User: What surface does this minibinder cover on its target, an excisionase-family DNA binding domain-containing protein from Actinomycetes?

Target: MTNPRHRTDNEQLLTPSEVATLFRVDPKTVTRWAKAGKLTSIRTLGGHRRYRESEVRSLLEGNTNHTLG

Starting binder: SIEDEIAGKSDEEIALSLKDQFSHYFKKGAKRALELIADTARQILKRRPGVLAEARKRYDDPAFIAFLERAAREAQ

Co-folded model of the target and the binder:
Amino acid sequence: MTNPRHRTDNEQLLTPSEVATLFRVDPKTVTRWAKAGKLTSIRTLGGHRRYRESEVRSLLEGNTNHTLG
Amino acid sequence: SIEDEIAGKSDEEIALSLKDQFSHYFKKGAKRALELIADTARQILKRRPGVLAEARKRYDDPAFIAFLERAAREAQ
Repeated sequence: MTNPRHRTDNEQLLTPSEVATLFRVDPKTVTRWAKAGKLTSIRTLGGHRRYRESEVRSLLEGNTNHTLG
Repeated sequence: SIEDEIAGKSDEEIALSLKDQFSHYFKKGAKRALELIADTARQILKRRPGVLAEARKRYDDPAFIAFLERAAREAQ
């Protein structure tokens, strides 16, 4: 079992605390959002939740209404 | 849980936190992040309607007040 061309995984995974910092919320808020299906969480080998940086940053970007510099 | 997120915080502290988050996302034009914050605001205002009253007292930010007022109506 090999993934020699697993380039789709070059995205970094963020901890709950890192996501919370980006959103300016409590890490518990991040977990609540994940449980409600608003974020996709991924479990590490240690069983801790992680979040795709691309998904998180897309939520923070204003795709159609980005008017700030 | 939402109870854990607001435990031990005054309505003033909660209003300040929401103001900071709102201003940050409004400034960035982050519509989807604002929707997540709106969901949090609805859950907070269902339990702590005094947060809106504190925000009205403290902030002259019509966009933020309108955001909270909408969340309060949706929390009913």

Advisor: It covers a hydrophobic patch formed by the target's Phe23, Val25, Trp33, Leu59 and Leu60, bordered by positively charged Arg24, Lys28, Arg32 and Lys38. The 76-residue binder reaches it with three helices and a loop. All structures and binding outcomes here are computed predictions, not measurements.

User: What happens on changing the binder's lysine 28 to isoleucine and aspartate 39 to glutamine?

Advisor: Lys28, in helix 2, grazes target Leu60 and Gly62, while Asp39, in helix 3, forms a salt bridge with target Arg32. The pair is predicted to be severely damaging, leaving no reliable bound arrangement. Branched isoleucine may suit the helix poorly, and glutamine removes a complementary charge, but their effects cannot be separated.

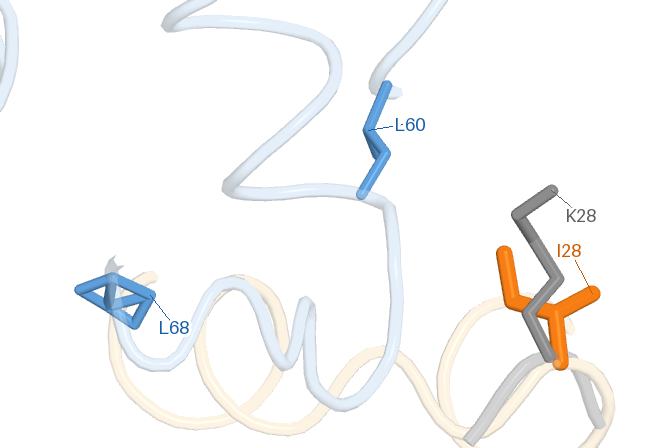
Lysine 28 to isoleucine near target Leu60 and Leu68, with the old side chain gray, the new one orange and target residues blue. Throughout, dashed lines are the polar contacts of just the one model drawn; a bond that most other predictions lack is treated as absent in the text.

User: What about isoleucine 2 to phenylalanine, glutamate 5 to glutamine and glutamine 43 to leucine?

Advisor: Glu5, in helix 1, lies against target Lys28, hydrogen-bonds to Thr29 and pairs with Arg32, which binder Ile2 and Gln43 only brush. This candidate is predicted to be very damaging. Its placement is uncertain, possibly because neutral glutamine serves that basic edge less well.

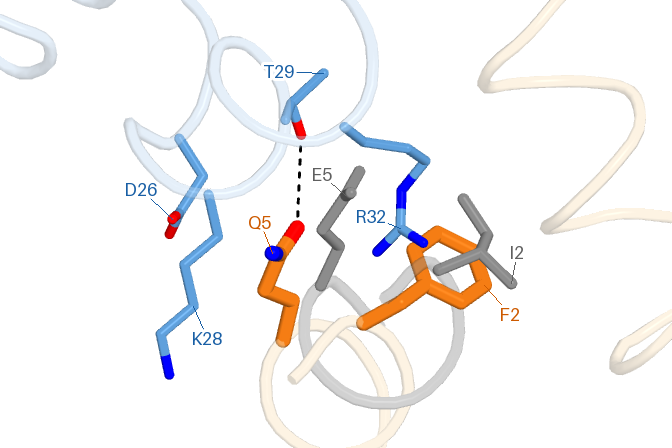
Glutamate 5 to glutamine and isoleucine 2 to phenylalanine, beside target Lys28, Thr29 and Arg32.

User: And alanine 30 to isoleucine with glutamine 43 to serine?

Advisor: Ala30, in the loop between helices 2 and 3, rests on target Leu60; Gln43, in helix 3, skims target Arg32. Heavy damage is predicted, with no convincing complex. The loop may lack room for a larger side chain.

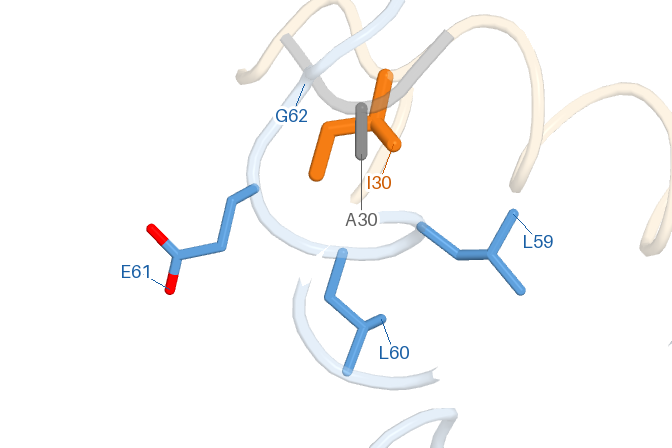
Alanine 30 to isoleucine, with target Leu59 through Gly62.

User: How do lysine 28 to glutamine and aspartate 39 to glutamate fare?

Advisor: Lys28 lightly meets target Leu60 and Gly62, and Asp39 pairs with target Arg32. The changes are predicted to be tolerated, without a gain, so the starting design remains the current lead. Gln28 grazes target Leu60 and His66, while Glu39 has no stable partner, suggesting that this salt bridge is dispensable here.

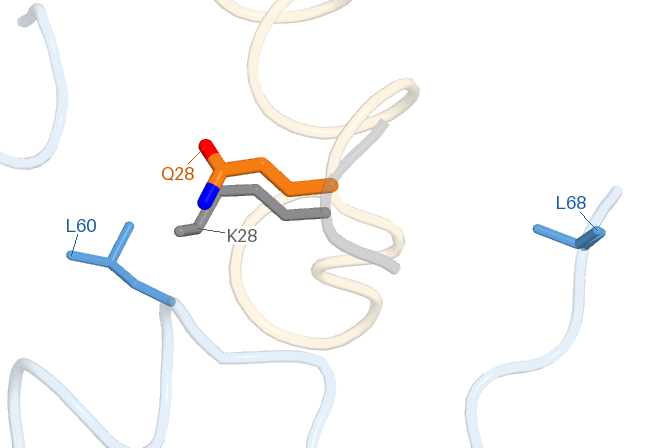
Lysine 28 to glutamine, near target Leu60 and Leu68.

User: What of arginine 32 to lysine and lysine 57 to arginine?

Advisor: The binder's own Arg32, in helix 3, leans on target Leu59; its Lys57, in helix 4, makes no lasting target contact. The exchange is predicted to be advantageous, and both changes enter the current lead. Lys32 still meets target Leu59 and Arg57 stays unengaged, so the contacts do not explain the gain.

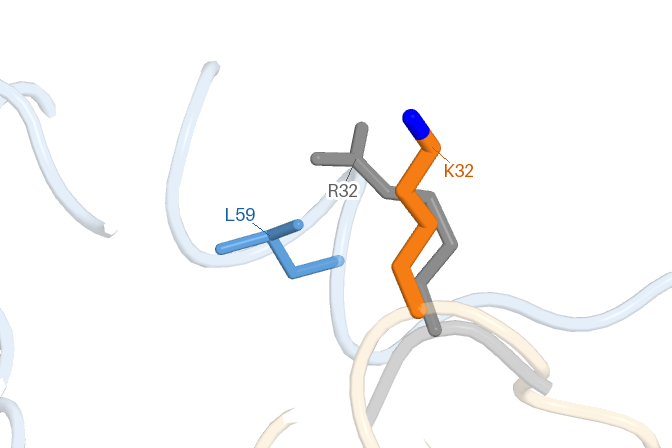
Binder arginine 32 to lysine, beside target Leu59.

User: Suppose the changes are aspartate 20 to histidine, glutamine 21 to methionine and glutamine 43 to phenylalanine?

Advisor: In helix 2, Asp20 forms a salt bridge with target Arg24, and Gln21 bonds to that arginine's backbone while contacting it and target Val25. Gln43 brushes target Arg32. The combination is predicted to be strongly damaging. No dependable docking emerges, perhaps because target Arg24 loses both polar partners together.

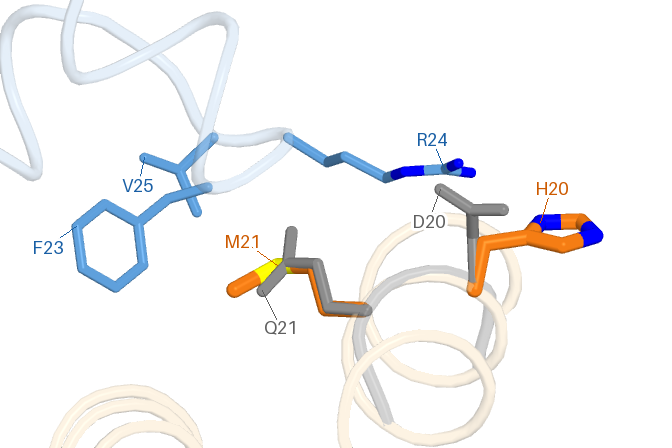
Glutamine 21 to methionine and aspartate 20 to histidine, overlaid on the earlier design's pose beside target Phe23, Arg24 and Val25.

User: And glutamine 21 to serine, alanine 30 to arginine and glutamine 43 to leucine?

Advisor: Gln21 sits against target Arg24 and Val25, Ala30 against target Leu60, and Gln43 just reaches target Arg32. These changes are predicted to be highly damaging, leaving the binding geometry unresolved. Serine may be too short to preserve the packing, or arginine too large for the loop.

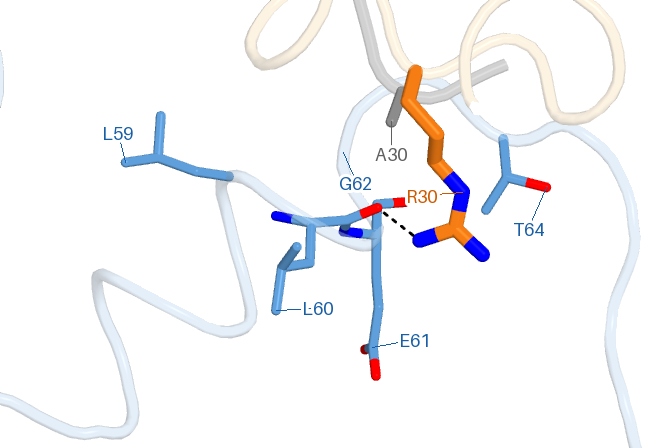
Alanine 30 to arginine, with target Leu59 through Gly62 and Thr64.

User: What follows from lysine 27 to arginine, lysine 28 to leucine and lysine 31 to isoleucine?

Advisor: These flank the loop. Lys28 skims target Leu60 and Gly62, and the others have no regular partner. Predicted to be advantageous, this candidate becomes the current lead. Leu28 grazes target Leu60, Glu61 and Gly62, and Ile31 brushes that glutamate. Shedding positive charge may help against a basic surface, even though Arg27 approaches the like-charged target Arg24 and binder Gln21 loses its backbone hydrogen bond.

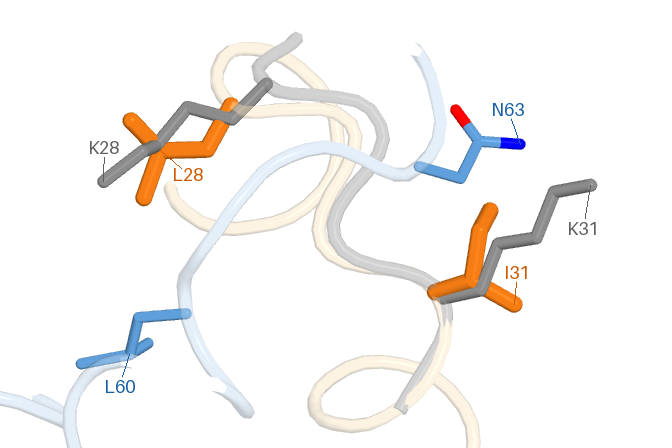
Lysine 28 to leucine and lysine 31 to isoleucine, near target Leu60 and Asn63.

User: How about tyrosine 25 to leucine with glycine 29 to histidine?

Advisor: Tyr25, in helix 2, lies against target Phe23 and Leu60 and bonds to the former's backbone. Gly29, in the loop, shares a backbone hydrogen bond with target Asn63. The pair is predicted to be advantageous and joins the current lead. Leu25 touches the same partners only lightly, and His29 keeps the backbone bond. Meanwhile, binder His24 gains a bond to target Leu22's backbone, and binder Ile37 regains its packing against target Trp33. The smaller leucine may let its neighbours settle closer, though neither change is isolated.

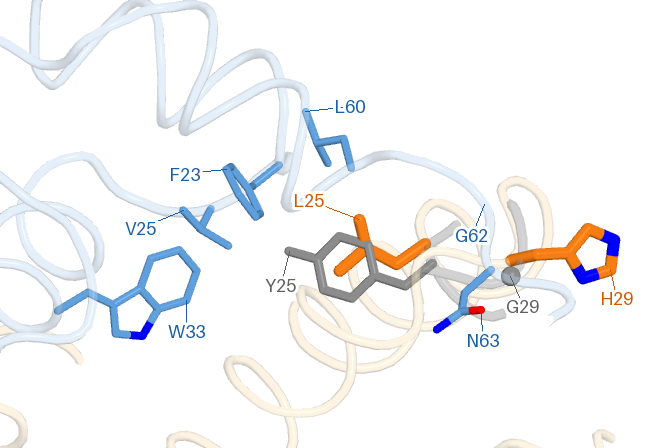
Tyrosine 25 to leucine and glycine 29 to histidine, among target Phe23, Trp33, Leu60 and Asn63.

User: And histidine 24 to threonine with arginine 27 to serine?

Advisor: His24, in helix 2, contacts target Phe23 and hydrogen-bonds to target Arg24 and Leu22's backbone; Arg27 sits near that arginine. This candidate is predicted to be damaging. Thr24 retains only packing against target Arg24, and Ser27 disengages. Threonine's short reach probably costs more than is recovered through reduced repulsion, new Asp20 packing against target Arg24 and a Leu28 backbone bond to target Gly62.

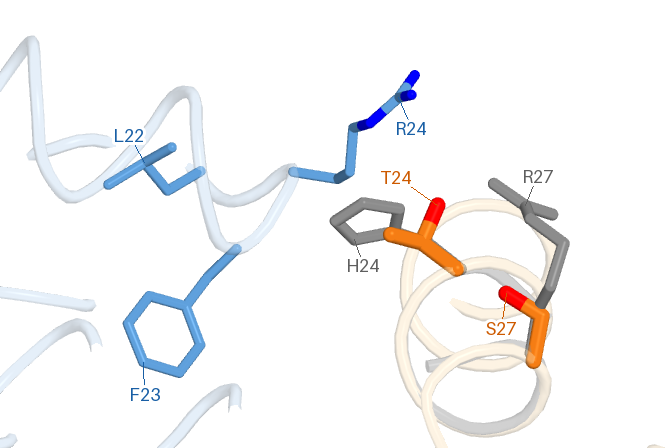
Histidine 24 to threonine and arginine 27 to serine, beside target Leu22, Phe23 and Arg24.

User: What do alanine 30 to serine and leucine 36 to asparagine do?

Advisor: Ala30 meets target Leu60, and Leu36, in helix 3, nestles against target Trp33 and Lys38. The predicted damage is severe, with no settled binding mode. Both replacements put polar groups against greasy surfaces, where shedding water is likely costly.

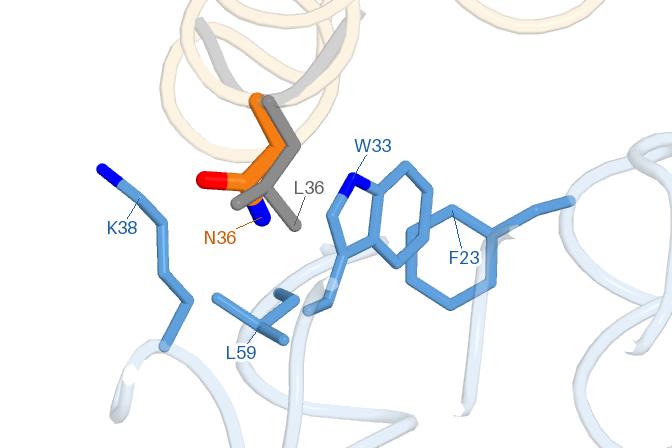
Leucine 36 to asparagine, overlaid on the earlier design's pose among target Phe23, Trp33, Lys38 and Leu59.

User: What about aspartate 4 to glutamate and histidine 24 to leucine?

Advisor: Asp4, in helix 1, grazes target Lys28, while His24 engages target Leu22 through Arg24. Together the changes are predicted to be damaging. Glu4 keeps the light contact, but Leu24 only rests on target Arg24. Its inability to replace histidine's hydrogen bonds is the likelier cause, although binder Gln21 recovers its bond to that arginine's backbone.

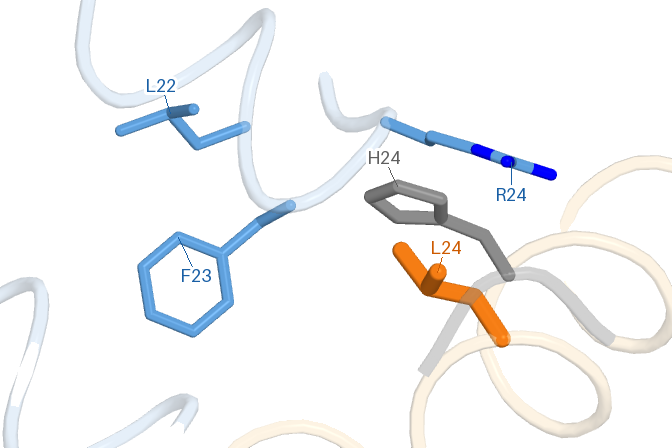
Histidine 24 to leucine, beside target Leu22, Phe23 and Arg24.

User: And aspartate 20 to arginine with leucine 25 to phenylalanine?

Advisor: Asp20 pairs with target Arg24, and Leu25 skims target Phe23 and Leu60. This is predicted to be very damaging. Phe25 packs more fully on both, yet Arg20 finds no partner and binder His24 loses its bond to target Leu22. Charge repulsion could contribute, as could a ring that displaces its neighbour.

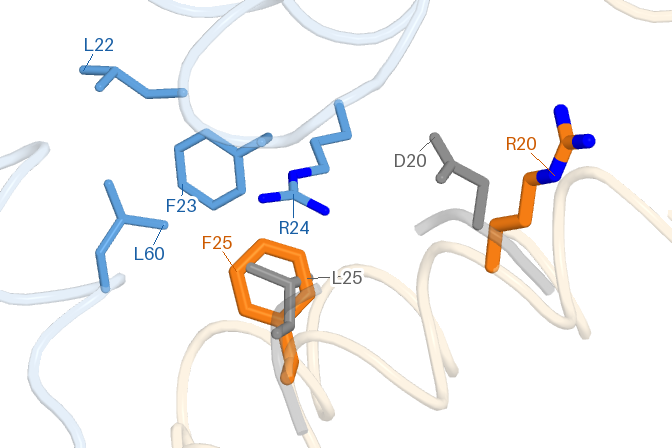
Leucine 25 to phenylalanine and aspartate 20 to arginine, with target Leu22, Phe23, Arg24 and Leu60.

User: How do aspartate 20 to glycine and isoleucine 37 to phenylalanine compare with the current lead?

Advisor: Asp20 bridges to target Arg24, and Ile37, in helix 3, presses on target Trp33. They are predicted to be strongly damaging changes. Gly20 loses contact and Phe37 only brushes the tryptophan. Target Arg32 gains packing from binder Ile2 but loses its bridge to binder Asp39. Glycine may loosen helix 2, and the ring may fit poorly.

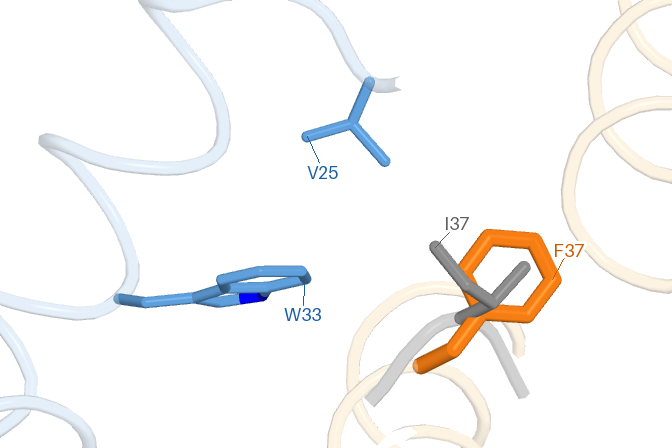
Isoleucine 37 to phenylalanine, near target Val25 and Trp33.

User: What of histidine 29 to arginine, alanine 30 to methionine and isoleucine 31 to leucine?

Advisor: His29 bonds through its backbone to target Asn63, against which Ile31 now rests, and Ala30 contacts target Leu60. The set is predicted to be severely damaging, and the binder cannot be placed reliably. Every replacement of Ala30, even small serine, accompanies such a loss, suggesting a tight, nonpolar site.

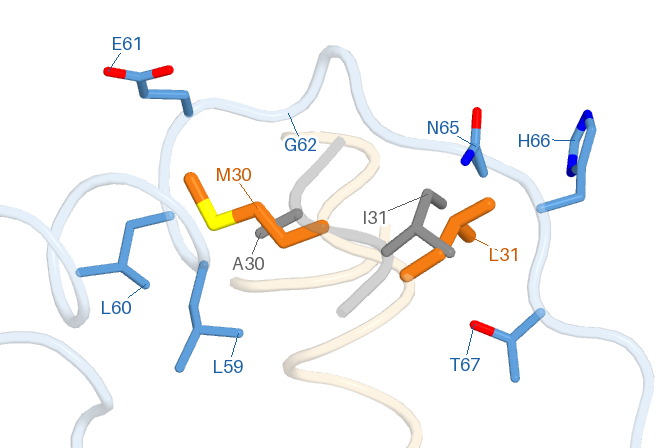
Alanine 30 to methionine and isoleucine 31 to leucine, near target Leu59 through Gly62 and Asn65 through Thr67.

User: And histidine 24 to tyrosine with isoleucine 31 to serine?

Advisor: His24 spans target Leu22 through Arg24, and Ile31 leans on target Asn63. This candidate is predicted to be tolerated, about level with the current lead, which stays. Tyr24 preserves the bond to target Leu22's backbone and the packing on Phe23 and Arg24, so another hydrogen-bonding ring apparently suffices. Ser31 only grazes target Asn63, and binder Asp20 loses its salt bridge.

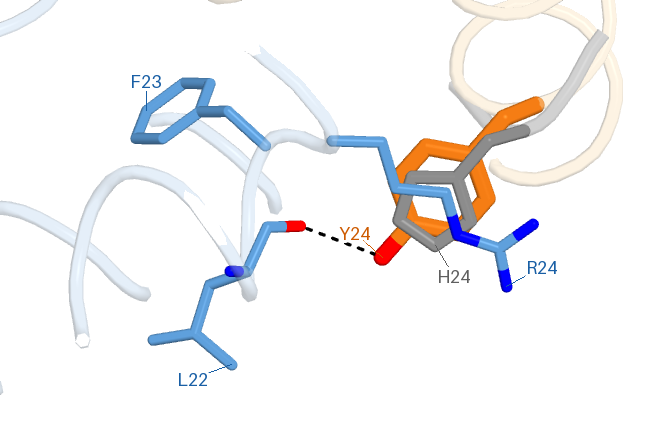
Histidine 24 to tyrosine, beside target Leu22, Phe23 and Arg24.

User: What happens with leucine 36 to histidine and aspartate 39 to glutamate?

Advisor: Leu36 lies against target Trp33 and Lys38, and Asp39 pairs with target Arg32. The result is predicted to be highly damaging, without a credible bound structure. Since Glu39 is tolerated in an earlier candidate, suspicion falls on histidine, which, like asparagine, brings polarity to a hydrophobic contact.

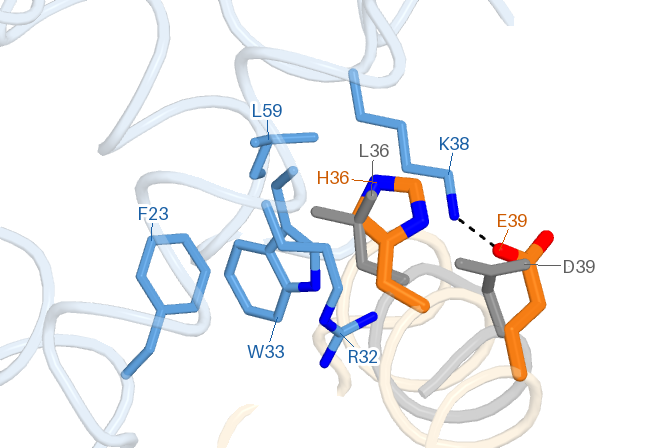
Leucine 36 to histidine and aspartate 39 to glutamate, among target Phe23, Arg32, Trp33, Lys38 and Leu59.

User: Which design comes out best overall?

Advisor: The current lead, whose predicted binding is far better than the starting design's, with a confidently modelled interface. It carries tyrosine 25 to leucine, lysine 27 to arginine, lysine 28 to leucine, glycine 29 to histidine, lysine 31 to isoleucine, arginine 32 to lysine and lysine 57 to arginine.

Its sequence: SIEDEIAGKSDEEIALSLKDQFSHLFRLHAIKALELIADTARQILKRRPGVLAEARRRYDDPAFIAFLERAAREAQ

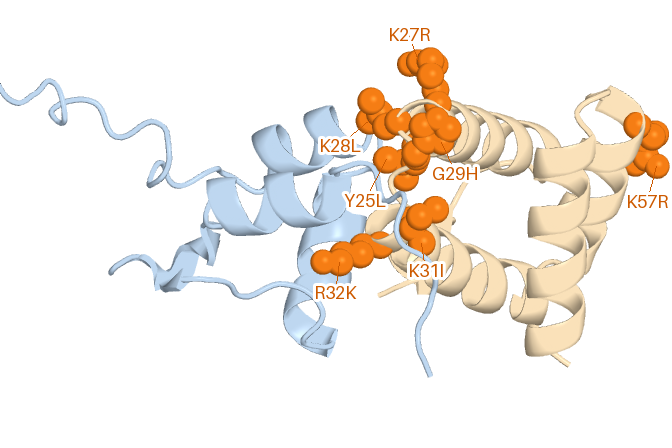
The whole final complex, with the target pale blue, the binder pale orange and side chains that differ from the start as orange spheres.

User: So what does this target want from a binder?

Advisor: The predictions favor closely fitted nonpolar side chains over the hydrophobic patch: small Ala30 against target Leu60, aliphatic Leu36 and Ile37 against target Trp33, and leucine rather than a ring at binder position 25. At position 24 they favor a hydrogen-bonding ring, histidine or tyrosine, that reaches target Leu22's backbone. Backbone bonds from binder positions 29 and 33 hold target Asn63 and Leu59.

Around the patch, they favor keeping binder Glu5, Asp20 and Asp39 facing the target's arginines, although the bridge from either aspartate can lapse without evident cost. They disfavor bulk or polarity at binder position 30, polar residues at 36, and arginine or glycine at 20. Candidates that replace binder Gln21 or Gln43 also fare poorly. Because every candidate combines changes, each of these preferences remains an inference.